Student: The target is stringent starvation protein B from Sutterella: MTQPLRSIRAKLIESVREYCAEHFLRPYIWVDVDDACLVPFEYVTEGMIILDVDDEAVRGLELTDELLTFEARFGDSVEPMQVVVPLNRIVHAAPAETPEEGASFMVKPTHPDLRAEILGEEKPAETVSAPQPHRPMRIK

The starting binder is a nanobody, numbered sequentially along its chain: QLQLVESGGGLVQAGGSMRLSCAASGTIFFYFMGWHRQAPGKQRELVAKIWRSRTEYDDSVKGRFTISRDNTKNTVYLQMNSLKVEDTAVYYCAAKSIFDLDEIYWGQGTQVTVSS

The predicted pose of the binder on its target:
Amino acid sequence: MTQPLRSIRAKLIESVREYCAEHFLRPYIWVDVDDACLVPFEYVTEGMIILDVDDEAVRGLELTDELLTFEARFGDSVEPMQVVVPLNRIVHAAPAETPEEGASFMVKPTHPDLRAEILGEEKPAETVSAPQPHRPMRIK
Amino acid sequence: QLQLVESGGGLVQAGGSMRLSCAASGTIFFYFMGWHRQAPGKQRELVAKIWRSRTEYDDSVKGRFTISRDNTKNTVYLQMNSLKVEDTAVYYCAAKSIFDLDEIYWGQGTQVTVSS
């Protein structure tokens, strides 16, 4: 069972996608690309990439409270590419046909833990230089 | 169409300060905003640009110039400190919509003259 989205940003992006599906419009997102984004870099202009996130344009789209992920083909490539976009990097979501009529967001830094997860960065083996606090014992 | 009007230019002594303003005819929320300059006989060059809270400067002005924006007034500023004679140029405000990355809107320019 998929958990409901708790992030208002995620809910608004989902709402834009649902609106577009109902009205036969193409849902676009505008992404302020940072080093945690996995996007086709050759299509980035002025640090921005515009992505079509219609179900007919992408495969396996997943929207969580932190990430939008999917596969798509770009340019002449026959090989699909995995796209990963932290929600904090999404500037705007709107129908391509009426791009001013959508949801806009403040861009925030990608949290270091999420960035490490996206990039597949290996964490050191468990040799902790400082003690980890214990959780309090259960009362009673 | 977004229209841009620069103001604040003029004559200033070397070592002095000056603030340029660029008033936009509508919201600048969806625009990359910037300042460019063109000295006599030279090509127009980027001086500073701002996207939301992120700024970028040409190396020749780093530490001396500060770009900022006021979304409530739809205005972009260039605070210029420690001015040098080589800063003499016409300064242009520029805007690029995130919705049309191929088009740049330009103001009419404002003259800045730095005398020794």
């Amino acid at each position: 069972m998929t958990q409901p989205l708790r992030s208002i940003r995620a809910k608004l992006i989902e709402s834009v996608r649902e609106y577009c599906a109902e009205h036969f419009l193409r849902p676009y997102i505008w992404v302020d690309v940072d080093d945690a984004c996995l996007v086709p870099f050759e299509y980035v202009t002025e640090g921005m990439i515009i992505l079509d996130v219609d179900d007919e344009a992408v495969r396996g789209l997943e929207l969580t409270d932190e990430l939008l992920t999917f596969e798509a083909r770009f340019g002449d490539s026959v090989e699909p590419m995995q796209v990963v976009v932290p929600l904090n990097r999404i500037v705007h979501a709107a129908p391509a046909e009426t791009p001013e009529e959508g949801a806009s967001f403040m861009v925030k830094p990608t949290h270091p833990d999420l960035r490490a997860e996206i990039l597949g960065e290996e964490k050191p083996a468990e040799t902790v230089s400082a003690p980890q606090p214990h959780r309090p014992m259960r009362i009673k | 169409q977004l229209q841009l009007v620069e103001s604040g230019g003029g004559l200033v002594q070397a070592g002095g300060s000056m603030r340029l303003s660029c008033a936009a005819s509508g919201t600048i929320f969806f625009y990359f905003m910037g300042w460019h300059r063109q000295a006599p006989g030279k090509q127009r060059e980027l001086v500073a640009k701002i996207w939301r809270s992120r700024t970028e400067y040409d190396d020749s002005v780093k530490g001396r110039f500060t770009i900022s924006r006021d979304n409530t007034k739809n205005t972009v500023y260039l605070q210029m400190n420690s001015l040098k004679v080589e800063d003499t140029a016409v300064y242009y405000c520029a805007a690029k919509s995130i919705f049309d990355l191929d088009e740049i809107y330009w103001g009419q320019g404002t003259q800045v003259t730095v005398s020794s």

Tutor: Every structure and binding outcome here comes from computation rather than experiment.

Student: Binder Phe99 rests against target Trp30, His92, Pro99 and Glu100, and binder Leu101 against target Thr45. Does predicted binding rise after Phe99→Leu with Leu101→Val?

Tutor: No, it falls. The variant has no reliable modelled placement. Smaller side chains may cover the target less well, but neither change can be blamed alone.

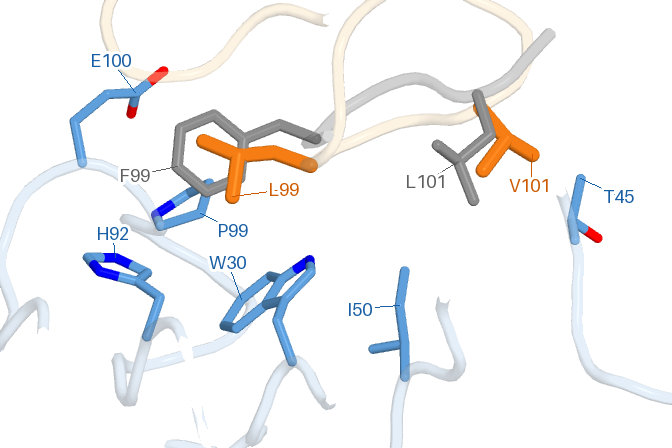
Phe99→Leu and Leu101→Val near target Trp30, Thr45 and His92, with old side chains gray, new ones orange and target residues blue. These views use one predicted model apiece and draw its polar contacts as dashes; the description keeps to bonds found in a majority of the models.

Student: Binder Ser53 has no stable contact, while binder Arg54 forms a salt bridge with target Asp32, near the target's positive Arg89. Do Ser53→Glu and Arg54→Lys leave affinity intact?

Tutor: Predicted affinity actually increases, so both enter the parent sequence. Glu53 grazes target Met106, and Lys54 keeps the salt bridge and the like-charged neighbour. Reducing positive charge near target Arg89 may help, though the two effects cannot be separated.

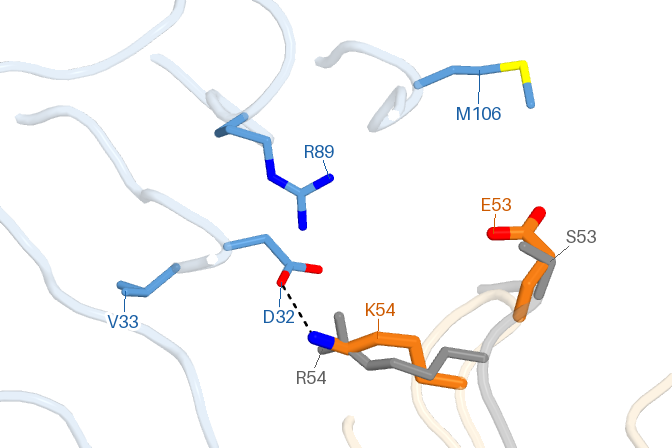
Ser53→Glu and Arg54→Lys with target Asp32, Arg89 and Met106.

Student: Binder Trp51 lies against target Met48 and Val91. So if I introduce Trp51→Phe, does binding go down?

Tutor: No, it is predicted to go up, and Phe51 joins the parent sequence. In this model it contacts only target Val91. The smaller ring may fit more comfortably, but the contacts alone don't explain the gain.

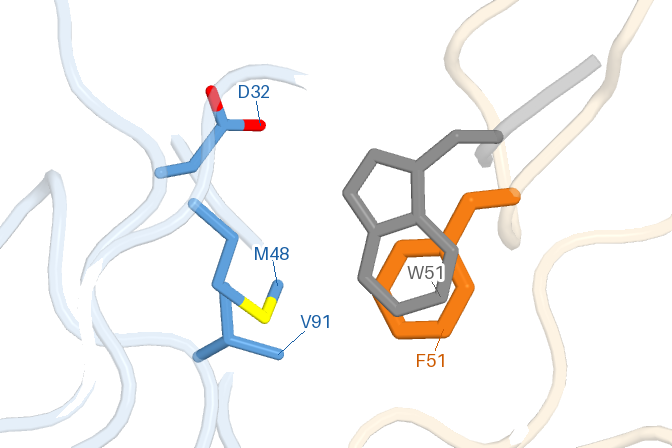
Trp51→Phe with target Asp32, Met48 and Val91.

Student: Binder Phe32 sits against target Glu46 and Met48. Does the Phe32→Asn variant still hold onto the target as well as before?

Tutor: No, it is expected to hold on less well. Asn32 makes no lasting contact, probably being too short and polar to replace the ring against the methionine.

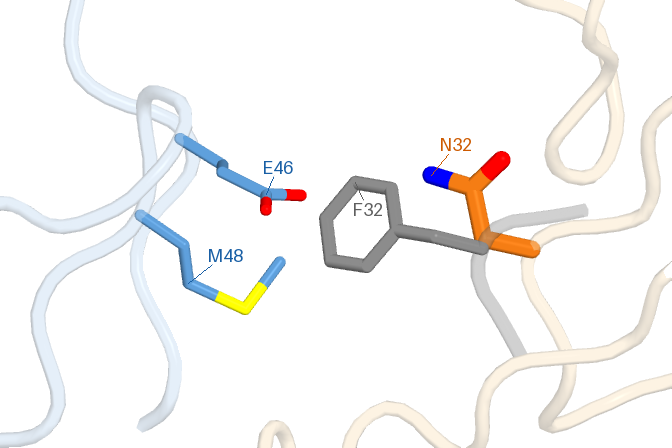
Phe32→Asn with target Glu46 and Met48.

Student: Is Phe32→Arg, replacing the same ring beside target Glu46 and Met48, predicted to bind more strongly?

Tutor: No, it appears to bind more weakly. Arg32 touches both residues, adding a salt bridge to target Glu46 and a hydrogen bond to its backbone. Binder Lys49 and Lys96 already pair with that glutamate, so another positive charge may not repay the cost of shedding water.

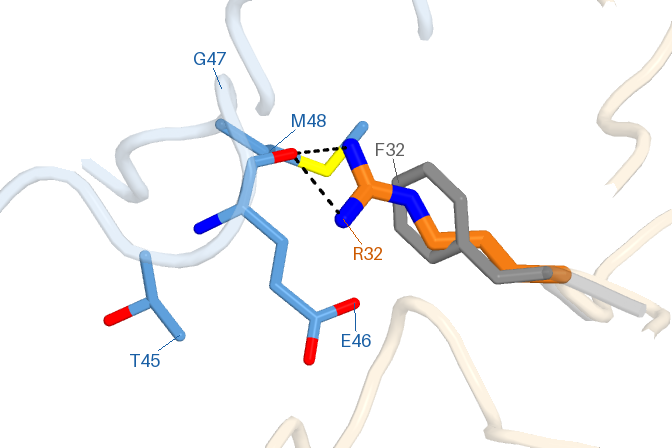
Phe32→Arg with target Thr45, Glu46, Gly47 and Met48.

Student: Binder Phe29 leans on target Ser104. Does predicted binding rise after Phe29→Ser?

Tutor: No, it falls. Ser29 has no consistent partner, which suggests that the ring covers surface a small side chain cannot reach.

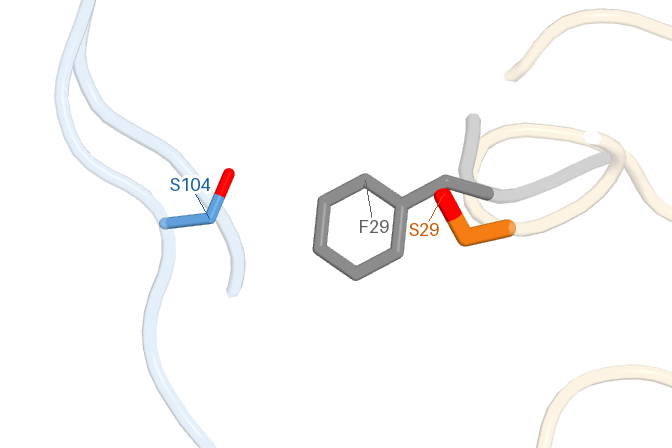
Phe29→Ser with target Ser104.

Student: Binder Phe99 nestles among target Trp30, His92, Pro99 and Glu100. Does Phe99→Lys leave affinity intact?

Tutor: No, predicted affinity drops sharply, and the binder's position becomes too uncertain to read contacts. A flexible, charged chain is probably a poor match for the target's cluster of rings, even with a glutamate nearby.

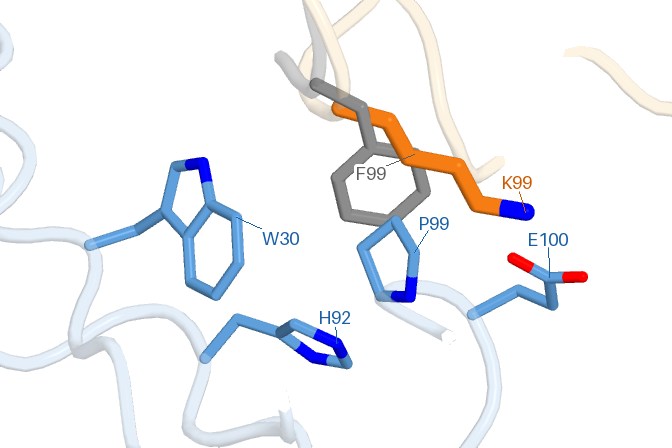
Phe99→Lys, overlaid on the earlier design's pose, with target Trp30, His92, Pro99 and Glu100.

Student: Binder Phe30 touches target His92 and Glu100. So if I introduce Phe30→Asn, does binding go down?

Tutor: No, it holds about steady in the prediction, and the parent sequence keeps Phe30. Asn30 hydrogen-bonds to target Ser104, while binder Phe29 picks up target Met106 and binder Ile98 picks up target His92. These gains may offset the lost ring.

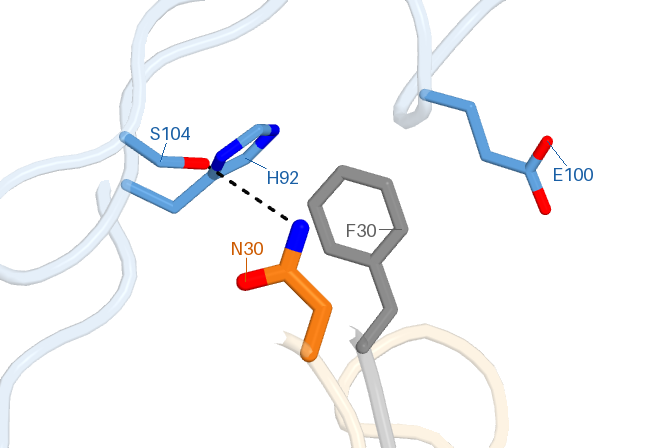
Phe30→Asn with target His92, Glu100 and Ser104.

Student: Binder Leu101 rests on target Thr45. Does the Leu101→Arg variant hold on as well as before?

Tutor: No, its modelled hold is far weaker. Arg101 hydrogen-bonds to the side chain and backbone of target Thr45 and forms a salt bridge with target Glu46. Those contacts don't explain the loss, but crowding positive charge near the binder's lysines might.

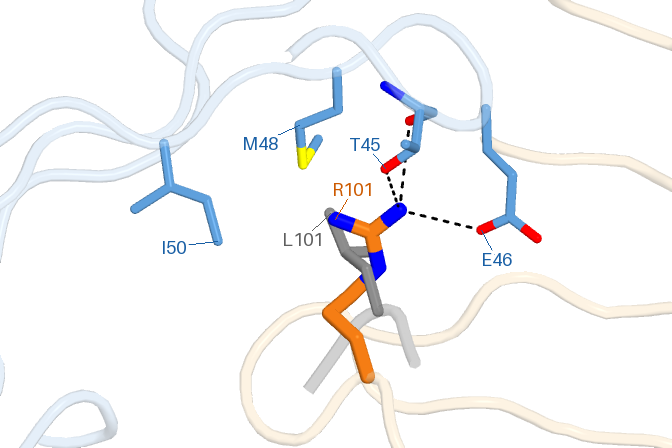
Leu101→Arg with target Thr45, Glu46, Met48 and Ile50.

Student: Binder Arg52 only brushes target Val91, Ser104 and Phe105. Is the Arg52→Gln variant predicted to bind more strongly?

Tutor: Yes, it appears to, and Gln52 enters the parent sequence. It hydrogen-bonds to the backbone of target Phe105 and Val107 and lies against target Met106 and Val107. Binder Phe29 and Glu53 also settle onto that methionine. A neutral amide can both donate and accept hydrogen bonds, which likely suits this stretch of backbone.

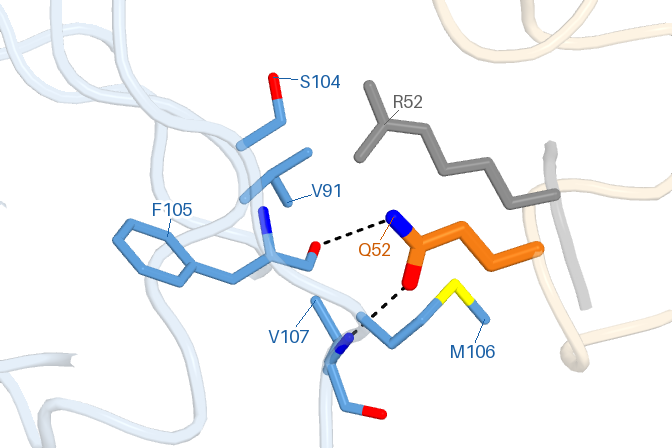
Arg52→Gln with target Val91, Phe105, Met106 and Val107.

Student: Binder Phe32 still meets target Glu46 and Met48. Does predicted binding rise after Phe32→Val?

Tutor: No, it falls. Val32 keeps neither contact. Being hydrophobic seems insufficient here without the reach of the ring.

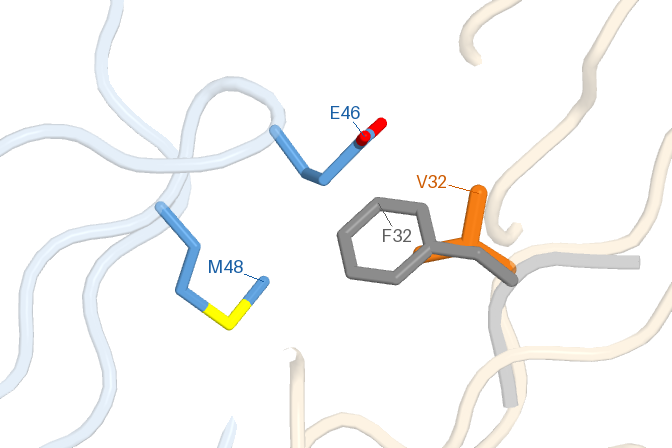
Phe32→Val with target Glu46 and Met48.

Student: Binder Ile98 fits against target Trp30 and Met48, and its backbone hydrogen-bonds to that tryptophan. Does Ile98→Phe leave affinity intact?

Tutor: No, computed affinity drops steeply. Phe98 touches both residues and also reaches target Val91 and His92, but the hydrogen bond disappears. The different shape may shift the loop's backbone, costing more than the extra contact returns.

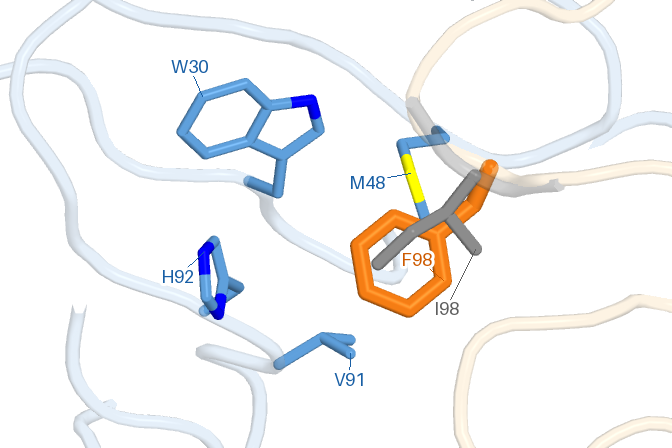
Ile98→Phe, with the old binder overlaid on the new pose, beside target Trp30, Met48, Val91 and His92.

Student: Binder Phe29 now covers target Ser104 and Met106, and binder Phe99 meets target Trp30, His92, Pro99 and Glu100. If I introduce Phe29→Arg and Phe99→Asn, does binding go down?

Tutor: Yes, it is predicted to drop a long way, with no trustworthy arrangement of the complex. Trading both rings for polar groups probably removes important packing, though each change's share is unknown.

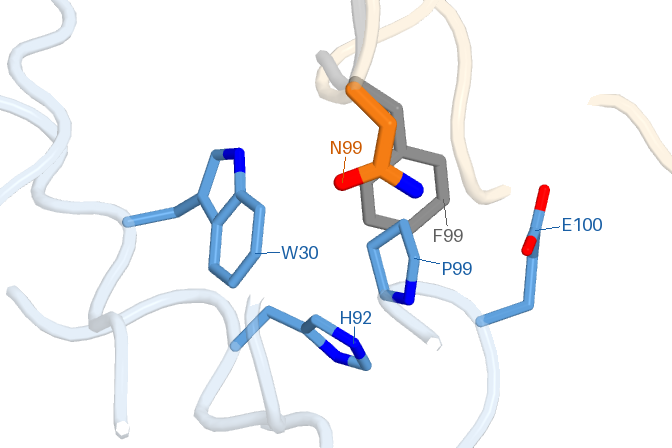
Phe99→Asn, overlaid on the earlier design's pose, with target Trp30, His92, Pro99 and Glu100.

Student: Binder Phe32 contacts target Glu46 and Met48, while binder Ile98 contacts target Trp30 and Met48 and makes its backbone hydrogen bond. Does the variant with Phe32→Tyr and Ile98→Leu hold on as well as before?

Tutor: No, it is expected to hold on much less well. Tyr32 only skims its partners, and Leu98 keeps the packing but loses the hydrogen bond. Binder Phe30 also leaves target His92, and binder Glu53 leaves target Met106. Together, these conservative changes may alter how the binder sits.

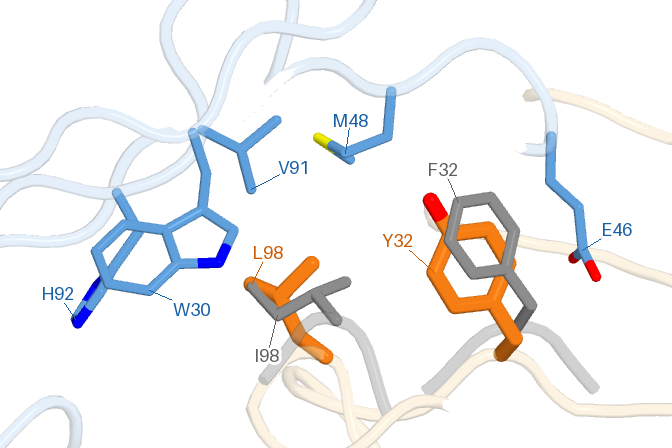
Phe32→Tyr and Ile98→Leu with target Trp30, Glu46 and Met48.

Student: In the current parent sequence, binder Phe51 touches both Met48 and Val91 of the target. Is the Phe51→Leu variant predicted to bind more strongly?

Tutor: No, it appears to bind far more weakly. Leu51 loses target Val91 and makes only glancing contact with target Asp32 and Met48. This patch seems to suit a flat ring, with phenylalanine fitting better than the bulkier tryptophan.

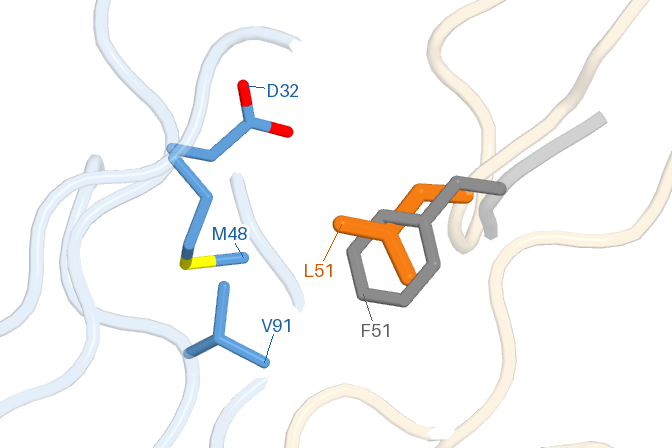
Phe51→Leu with target Asp32, Met48 and Val91.

Student: Binder Phe29 lies over target Ser104 and Met106. Does predicted binding rise after Phe29→Thr?

Tutor: No, it falls. Like serine, threonine finds no stable contact here, probably because it is too short.

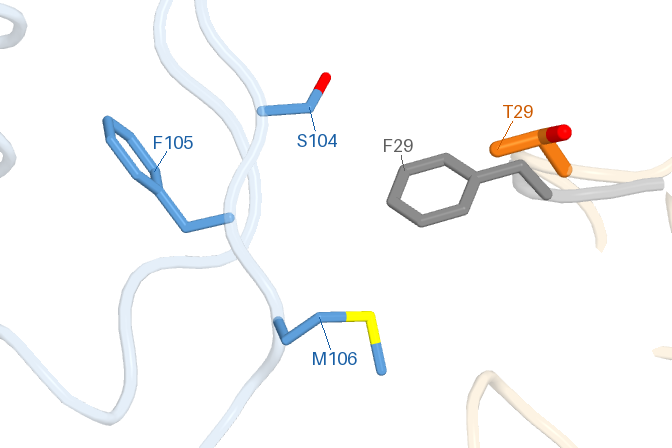
Phe29→Thr with target Ser104, Phe105 and Met106.

Student: Binder Lys54 pairs with target Asp32 near target Arg89, and binder Lys96 both lies against and forms a salt bridge with target Glu46. Do Lys54→Leu and Lys96→Phe leave affinity intact?

Tutor: No, predicted affinity drops greatly. Leu54 touches target Val107 and Phe96 touches target Glu46, but both salt bridges vanish. Binder Phe29, Phe32 and Phe51 also lose target Met106, Glu46 and Met48, respectively. One or both charge pairs may help position the surrounding rings.

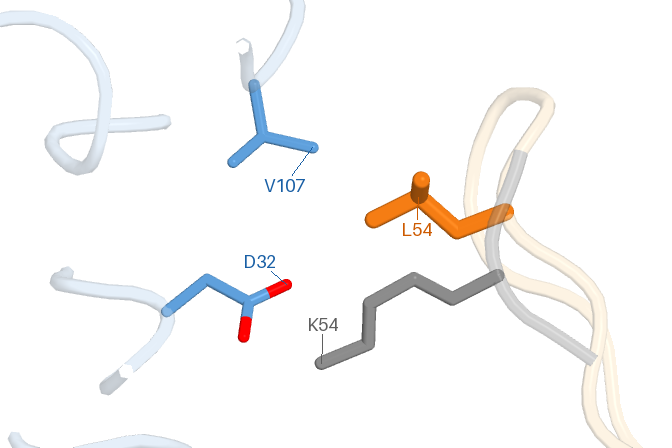
Lys54→Leu with target Asp32 and Val107.

Student: Binder Lys49 forms a salt bridge with target Glu46, and binder Phe51 rests on target Met48 and Val91. If I introduce Lys49→Thr and Phe51→Val, does binding go down?

Tutor: Yes, modelled binding drops heavily, and no dependable docked structure emerges. Losing a charge pair and a ring together is a plausible cause, but their effects cannot be told apart.

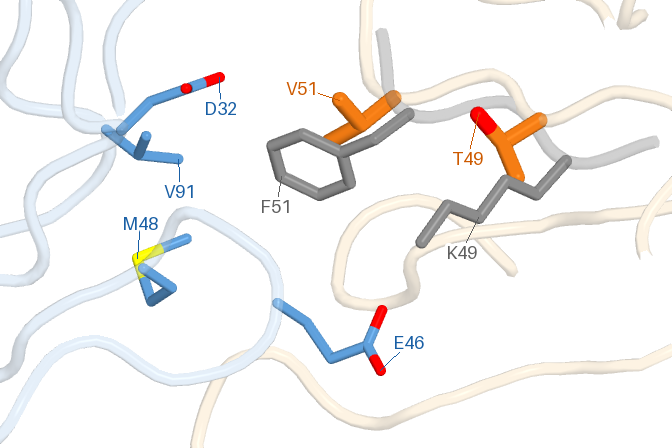
Lys49→Thr and Phe51→Val with target Asp32, Glu46, Met48 and Val91.

Student: Which design comes out best overall?

Tutor: The one carrying Trp51→Phe, Arg52→Gln, Ser53→Glu and Arg54→Lys, all in CDR2, the second binding loop. It is predicted to bind far better than the start, with moderate confidence in its interface: QLQLVESGGGLVQAGGSMRLSCAASGTIFFYFMGWHRQAPGKQRELVAKIFQEKTEYDDSVKGRFTISRDNTKNTVYLQMNSLKVEDTAVYYCAAKSIFDLDEIYWGQGTQVTVSS

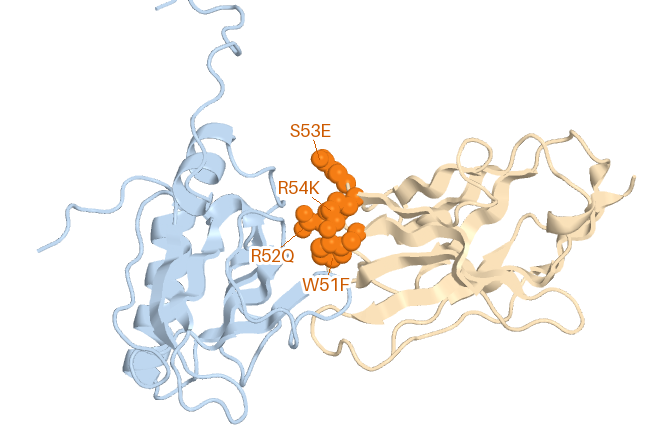
The whole final complex, with the target pale blue, the binder pale orange and side chains that differ from the start as orange spheres.

Student: What does this target want from a binder?

Tutor: The predictions favor closely fitted hydrophobic side chains. Binder Phe99 and Ile98 sit on target Trp30, with Ile98 preserving a backbone hydrogen bond. Binder Phe32 and Phe51 cover target Met48, and binder Phe29 reaches target Ser104 and Met106.

Around that packing, they favor binder Lys49 and Lys96 beside target Glu46, and binder Lys54 beside target Asp32, although that evidence comes only from paired changes. They also favor a neutral glutamine at binder position 52, facing the backbone of target Phe105 and Val107. Binder position 30 is more tolerant, accepting phenylalanine or asparagine.

They argue against smaller or polar replacements for the binder's rings at 29, 32, 51 and 99, against reshaping its Ile98, and against arginine at its positions 32 or 101, where added hydrogen bonds and salt bridges still come with weaker predicted binding.